A minibinder for a Paenibacillus HEPN domain protein

A lysine on one of the target's helices meets a pair of acidic side chains from the binder, in a site that is largely helical. The target is a HEPN domain-containing protein from Paenibacillus, and the binder is a minibinder of 85 residues.

Target sequence: MRYSEATKLLLKKSEGSFQSAKTDIENQIYDRAVSSLYYSAFQAVTAYMLHKEIRSKSHTQVRSFVNNELIRPGLISIELGKMYNKLMDMRSDADYSDTVTFTKDQVERLFEKVREFNLSIRNII

Starting binder sequence: DEEARVILEVELHDLLFMPGHMTDAMKDAIANIRKAARRLIGPGKDDVIRAARRYARALERNDGKERSRRKDLIKALEAYIAANQ

Structure prediction before any mutation:
């Protein structure tokens, strides 16, 4: 495996970001939780890309990979793919909007969907 | 060592884009950078190691220099990658 160390490193980063989101939810810091959940999912996809010897330079390239190489061939469910695209948009709002807020219910549902997404990725590595 | 260079690129991305409040992620990035840089050669390697050490110390001390040390590490990584393509 050409990038096995870097792949494992990114999977560890993904789990760390997921645990940060859990802590943020427990502390009721929902905008931070959304950002952490996004990075968890992003890092999982990037790990898979390195596993396939594909190197990404941008968040947009990673989103394209999810849509074209994970969802379209059926490796990841359409529902989880929609979640990834929505989470990318929500992360932008979490980081830059003064008026957008997130509810506990929204973020807890995202947390569980990101858990499912990350497990689906790990299952094909 | 191509994989060590890939690891530096992964960590550079995190330093550029992850929110600063994710302090544990930044500490992990620094540790990964230091480990990977020991495996590498070429101009700028020692600058990367030094900048990583200085950023780690700023985070440990919580001394208000964290942002500038992060920028210094980003610059050192960019210079190393450009010089050793």
């Amino acid at each position: 495996m050409r990038y096995s160390e870097a792949t494992k490193l990114l999977l560890k980063k993904s789990e760390g970001s997921f645990q940060s989101a859990k802590t943020d939810i427990e502390n009721q810091i929902y905008d931070r939780a959304v950002s952490s959940l996004y990075y968890s999912a992003f890092q999982a996809v990037t790990a898979y890309m390195l596993h396939k010897e594909i190197r990404s330079k941008s968040h947009t390239q990673v989103r394209s990979f999810v849509n074209n190489e994970l969802i379209r061939p059926g490796l990841i469910s359409i529902e989880l793919g929609k979640m990834y695209n929505k989470l990318m948009d929500m992360r932008s709002d979490a980081d830059y909007s003064d008026t957008v807020t997130f509810t506990k219910d929204q973020v807890e549902r995202l947390f569980e969907k990101v858990r499912e997404f990350n497990l689906s990725i790990r299952n094909i590595i | 060592d191509e994989e060590a260079r890939v690891i530096l690129e992964v960590e550079l991305h995190d330093l550029l884009f992850m929110p600063g409040h994710m302090t544990d992620a930044m500490k992990d990035a620094i540790a990964n950078i230091r480990k990977a840089a020991r495996r590498l050669i070429g101009p700028g390697k020692d600058d990367v190691i030094r900048a990583a050490r200085r950023y780690a110390r700023a985070l440990e001390r919580n001394d208000g220099k964290e942002r500038s040390r992060r920028k210094d590490l980003i610059k050192a990584l960019e210079a190393y990658i450009a010089a050793n393509q």

All structures and outcomes here are computed, not measured, with each effect found by comparing predicted interfaces. Every mutation is made in the binder, and each mutant is judged against the baseline, the best design up to that point.

Does Val6 to Tyr make this a better binder in the model?

Result: No, a far worse one. Val6, on the binder's first helix, nestles against the target's Tyr3, Leu50 and Arg55. With tyrosine, the model cannot place the binder reliably. The likely reason is that a space suited to a small branched side chain has no room for a phenol ring.

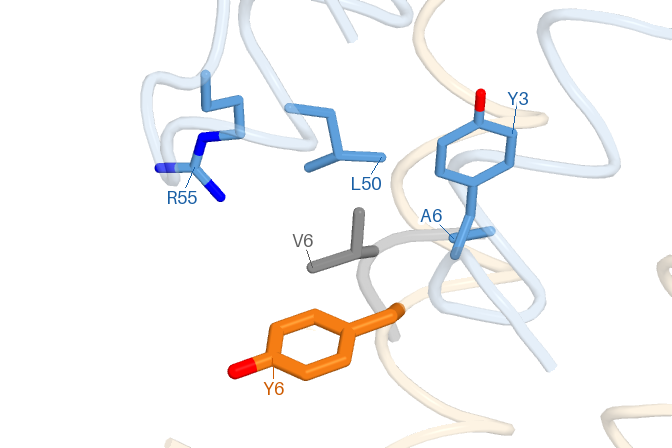
Val6 to Tyr beside target Tyr3, Ala6, Leu50 and Arg55, with the old side chain gray, the new one orange and the target's residues blue. Here and below, any dashes link polar atoms that lie close in one sampled model; the description keeps to bonds found in a majority of the models.

Does the Asp14 to Pro mutant show enhanced predicted affinity over the baseline?

Result: No, greatly diminished. Asp14, also on the first helix, forms a salt bridge with the target's Lys13, and the mutant has no dependable binding position. Proline removes the charge and lacks the backbone NH that a helix uses for hydrogen bonding, so both changes may contribute.

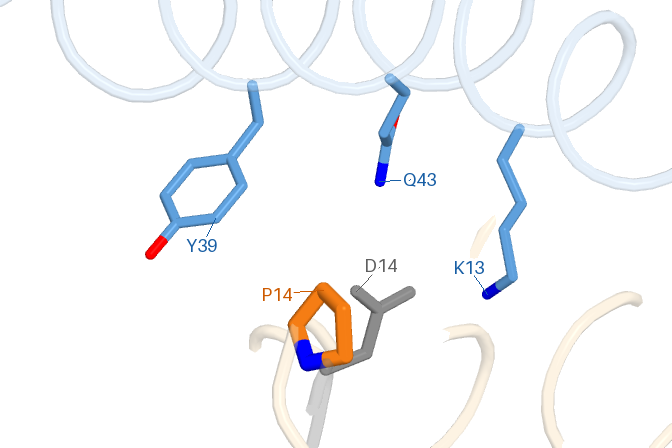
Asp14 to Pro, laid onto the baseline's pose, with target Lys13, Tyr39 and Gln43.

Is the Glu3 to Trp mutant expected to bind less well than the baseline?

Result: Yes, much less well. Near the start of the binder's first helix, Glu3 touches the target's Tyr3 and Glu5 and hydrogen-bonds to the backbone of Ser4, Glu5 and Ala6. Those target residues begin a helix, where free NH groups welcome a carboxylate. Tryptophan cannot accept such bonds, which may explain why no convincing complex emerges.

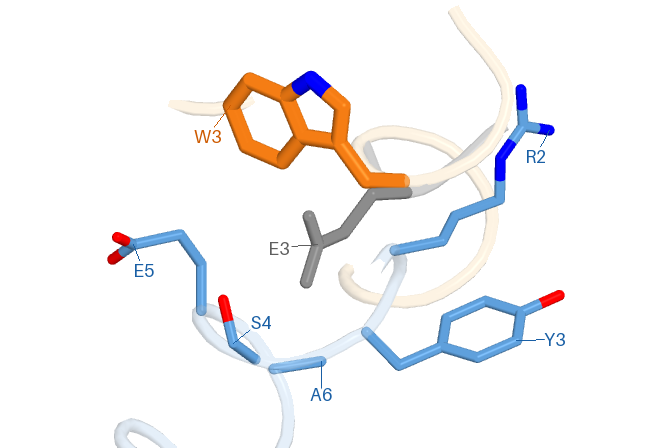
Glu3 to Trp, with the target stretch from Arg2 to Ala6.

What is the model's verdict on Glu2 to Asp?

Result: Neutral, with predicted binding about the same. Binder Glu2 forms salt bridges with the target's Arg2 and Arg55, and both rests against and hydrogen-bonds to its Tyr3. The shorter aspartate keeps only the Arg2 bridge and the hydrogen bond, which appear to be enough. The baseline retains Glu2.

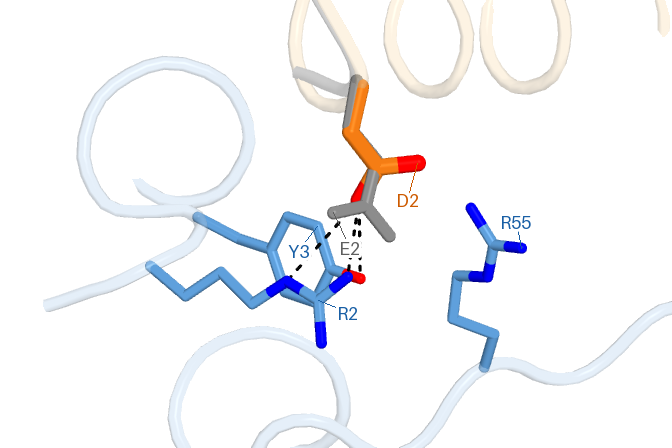
Glu2 to Asp, with target Arg2, Tyr3 and Arg55.

Is the binder predicted to bind the target better with Glu11 to Asp?

Result: No, far worse. Both side chains reach from the first helix to form a salt bridge with the target's Lys13, so the contacts do not explain the drop. Aspartate's shorter reach or lower helix propensity could be responsible.

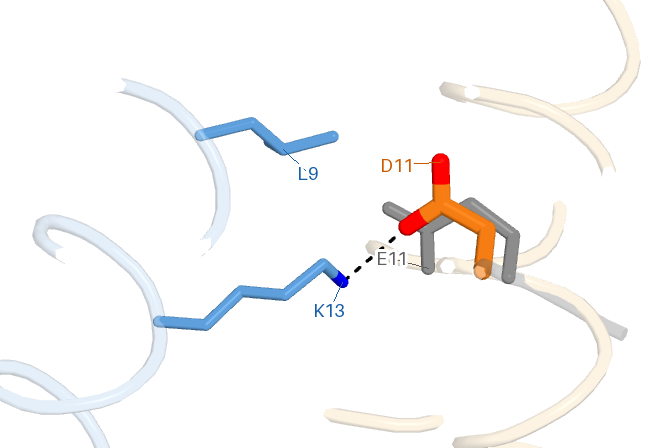
Glu11 to Asp, with target Leu9 and Lys13.

Does Glu3 to Pro improve modelled binding, or is it a liability?

Result: It is a liability. Proline only grazes the target's Arg2 and makes none of glutamate's backbone hydrogen bonds, while binder Glu2 stops resting against the target's Tyr3. The mutation removes a like charge from beside the target's Glu5, but any relief seems too small to repay the lost bonds.

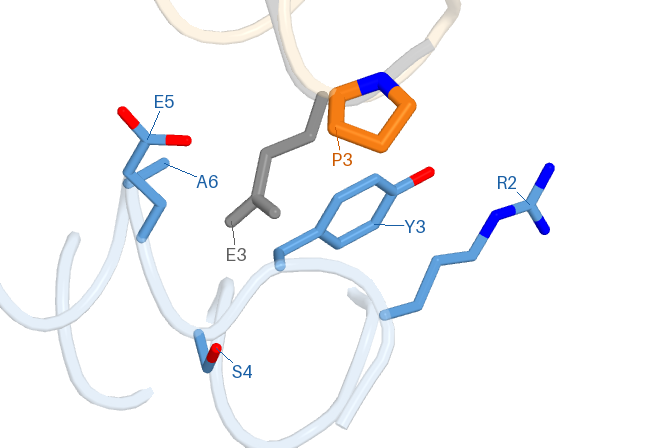
Glu3 to Pro, with target Arg2, Tyr3, Ser4, Glu5 and Ala6.

Does Ile7 to Val make for a better binder, as predicted?

Result: No, a worse one. Ile7 on the first helix lies against the target's Glu5, Ala6 and Leu9. Valine, smaller by one carbon, reaches only Leu9, suggesting that isoleucine's extra length is needed to cover this patch.

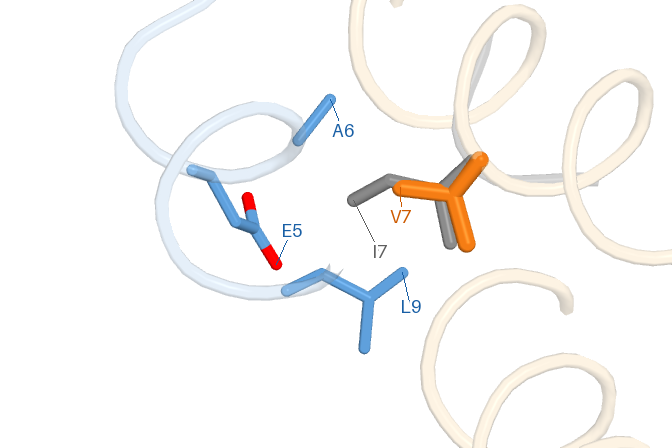
Ile7 to Val, with target Glu5, Ala6 and Leu9.

Does the Val10 to Gln mutant have higher computed affinity than the baseline?

Result: No, lower. Val10, midway along the first helix, sits against the target's Leu10 and Lys13. Glutamine keeps the Leu10 contact but loses Lys13. Its polar amide is probably a poor match for a surface offering a leucine and the hydrocarbon stem of a lysine.

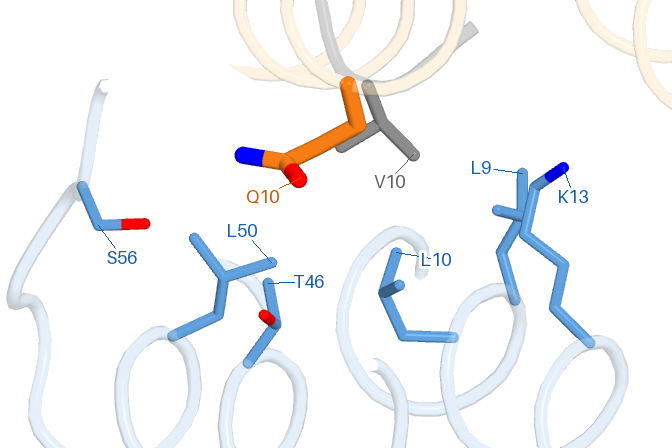
Val10 to Gln, with target Leu9, Leu10, Lys13, Thr46, Leu50 and Ser56.

Is the Val10 to Ile mutant predicted to bind less well than the baseline?

Result: No, it binds better in the model. Isoleucine meets the same target residues as valine, Leu10 and Lys13, so no new partner accounts for the gain. It plausibly fills the space more completely while staying nonpolar and branched. The mutant with Ile10 becomes the baseline.

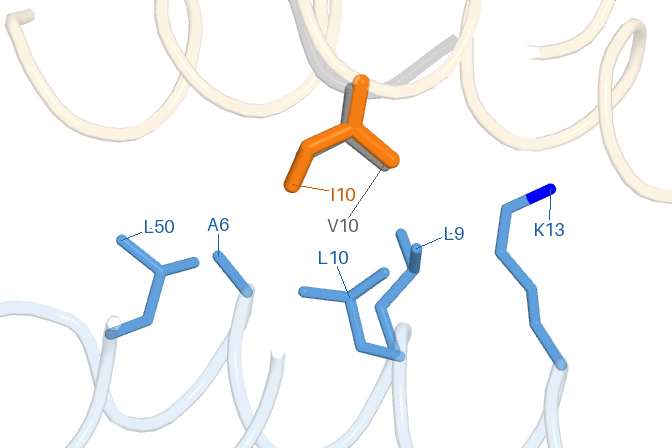
Val10 to Ile, with target Ala6, Leu9, Leu10, Lys13 and Leu50.

What is the verdict on Met18 to Phe?

Result: Unfavourable, with weaker predicted binding. Met18, in the loop after the binder's first helix, leans on the target's Tyr39. Phenylalanine keeps that contact and adds the target's Gln43. Elsewhere, binder Asp14 settles against target Lys13 and binder Lys35 pairs with target Glu5, but binder His21 leaves target Arg32. The rigid ring may shift the loop, though the contacts give no clear cause.

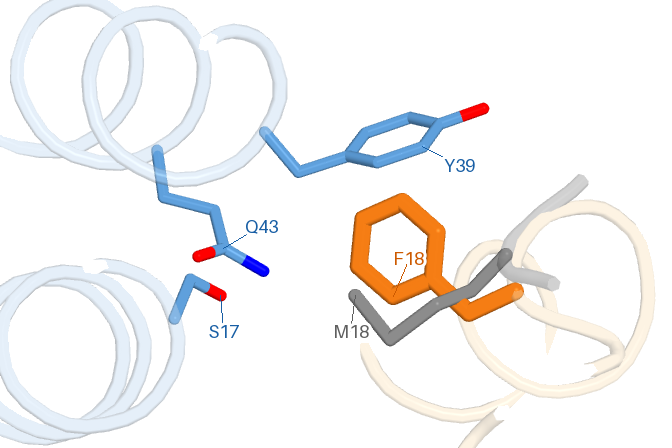
Met18 to Phe, with target Ser17, Tyr39 and Gln43.

Does the modelled binder hold the target better with His21 to Asp?

Result: No, worse. His21, in the same loop, lies against the target's Arg32, and aspartate trades that packing for a salt bridge. The charges match, but a bridge exposed to water often earns little, and the ring's broad contact may be worth more.

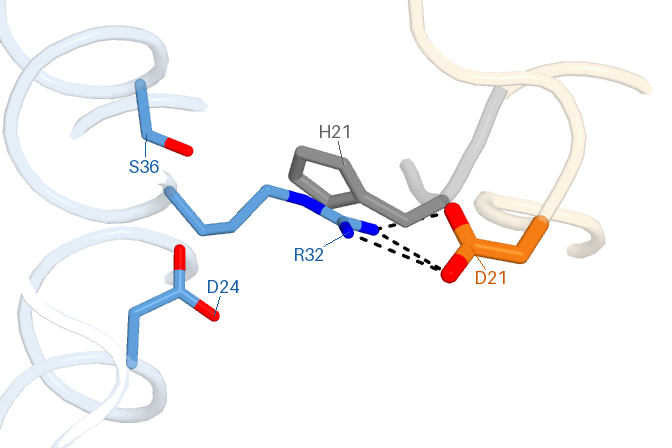
His21 to Asp, with target Asp24, Arg32 and Ser36.

Does His21 to Phe improve predicted binding, or is it a liability?

Result: Neither; it is about neutral. Phenylalanine preserves the contact with the target's Arg32 and adds its Ser35, while binder Glu2 loses its bridge to target Arg55. Taken with the aspartate mutant, this suggests that a flat ring matters more here than polarity. His21 stays in the baseline.

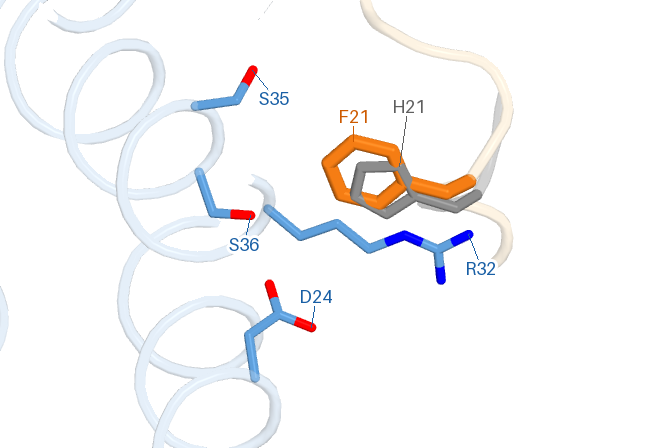
His21 to Phe, with target Asp24, Arg32, Ser35 and Ser36.

Is Asp14 to Asn expected to make this a better binder?

Result: No, a worse one. Asparagine has nearly aspartate's shape but no charge, and the salt bridge gives way to glancing contact with the target's Lys13 and Gln43. Binder Asp28 picks up a bridge to Lys13 without making good the loss. As with proline, giving up the charge at position 14 appears costly.

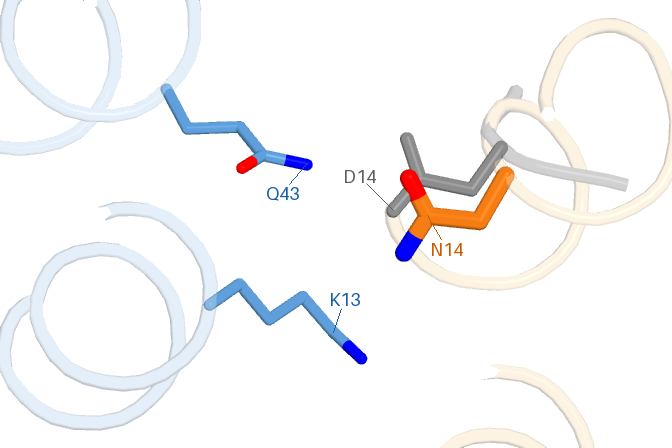
Asp14 to Asn, with target Lys13 and Gln43.

Does the Glu3 to Tyr mutant show enhanced affinity over the baseline in the model?

Result: No, sharply diminished. Tyrosine touches the target's Glu5 but makes none of the backbone hydrogen bonds. Binder Glu2, Val6 and Ile7 lose their packing with target Tyr3, Arg55 and Glu5 respectively, although binder Phe17 gains target His59. Tryptophan, proline and tyrosine all lack the carboxylate, and the bulk of the aromatics may explain why they fare worse than proline.

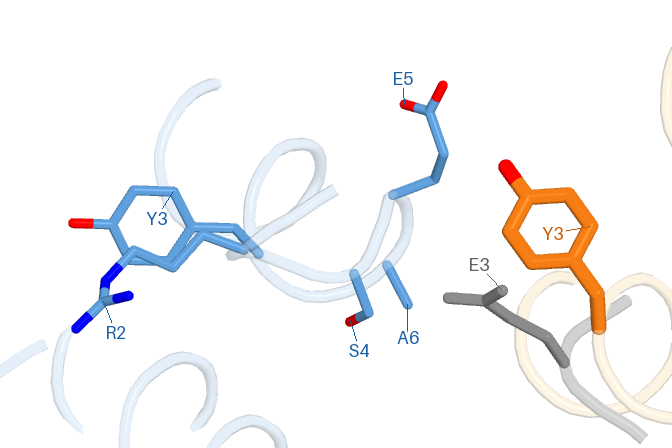
Glu3 to Tyr, with the target stretch from Arg2 to Ala6.

Is the Met22 to Arg mutant computed to bind less well than the baseline?

Result: No, its predicted binding is better. In the baseline, Met22 in the binder's loop touches the target's Ser17. Arginine lies along both Ser17 and Ser20 of the target and hydrogen-bonds to each. A long side chain tipped with hydrogen bond donors seems well suited to this polar helix face. Arg22 joins Ile10 in the baseline.

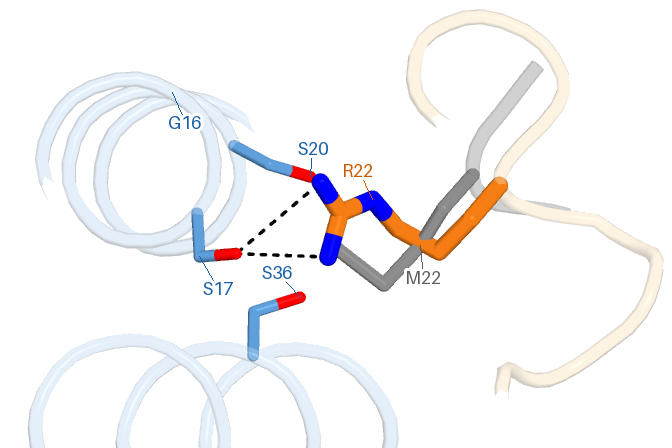
Met22 to Arg, with target Gly16, Ser17, Ser20 and Ser36.

What is the predicted verdict on Ile10 to Asp?

Result: Strongly unfavourable, with much weaker modelled binding. Ile10 fits against the target's Leu10 and Lys13, whereas the mutant cannot be positioned with any certainty. Despite the nearby lysine, burying a charge beside a leucine probably costs too much. The order at this position, isoleucine, valine, glutamine, then aspartate, follows falling hydrophobicity.

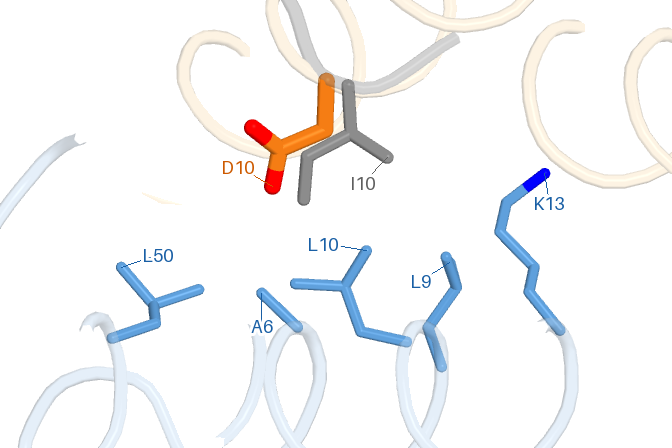
Ile10 to Asp, laid onto the baseline's pose, with target Ala6, Leu9, Leu10, Lys13 and Leu50.

The best design overall carries Val10 to Ile and Met22 to Arg. It is predicted to bind far better than the starting binder, and its interface is modelled with confidence.

Final binder sequence: DEEARVILEIELHDLLFMPGHRTDAMKDAIANIRKAARRLIGPGKDDVIRAARRYARALERNDGKERSRRKDLIKALEAYIAANQ

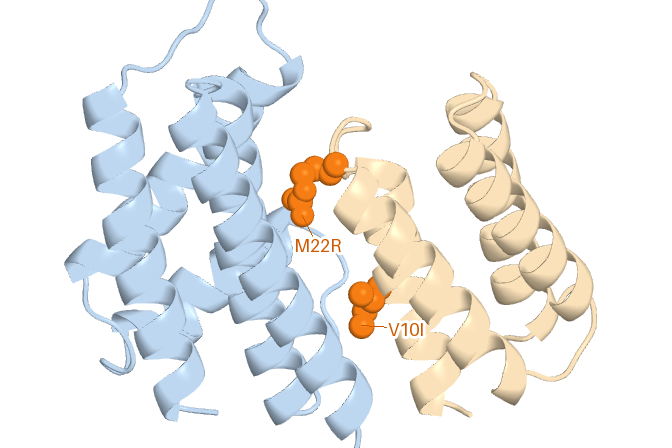
The whole final complex, with the target pale blue, the binder pale orange and the side chains that differ from the start as orange spheres.

Against this target, the predictions favour a binder helix with closely fitted nonpolar side chains: a compact Val6 against the target's Tyr3, Leu50 and Arg55, Ile7 over its Ala6 and Leu9, and Ile10 against its Leu10 and Lys13. They also favour well-placed acids, with binder Glu3 hydrogen-bonding to the backbone at the start of the target helix, and binder Glu11 and Asp14 pairing with target Lys13. Position 2 accepts either acid. In the binder's loop, they favour methionine over phenylalanine at 18, a ring at 21 against target Arg32, and arginine at 22 for target Ser17 and Ser20.

The changes they disfavour are aromatic bulk at binder positions 3 and 6, proline at 3 or 14, shorter side chains at 7 or 11, polar ones at 10, loss of the charge at 14, and aspartate in place of the ring at 21.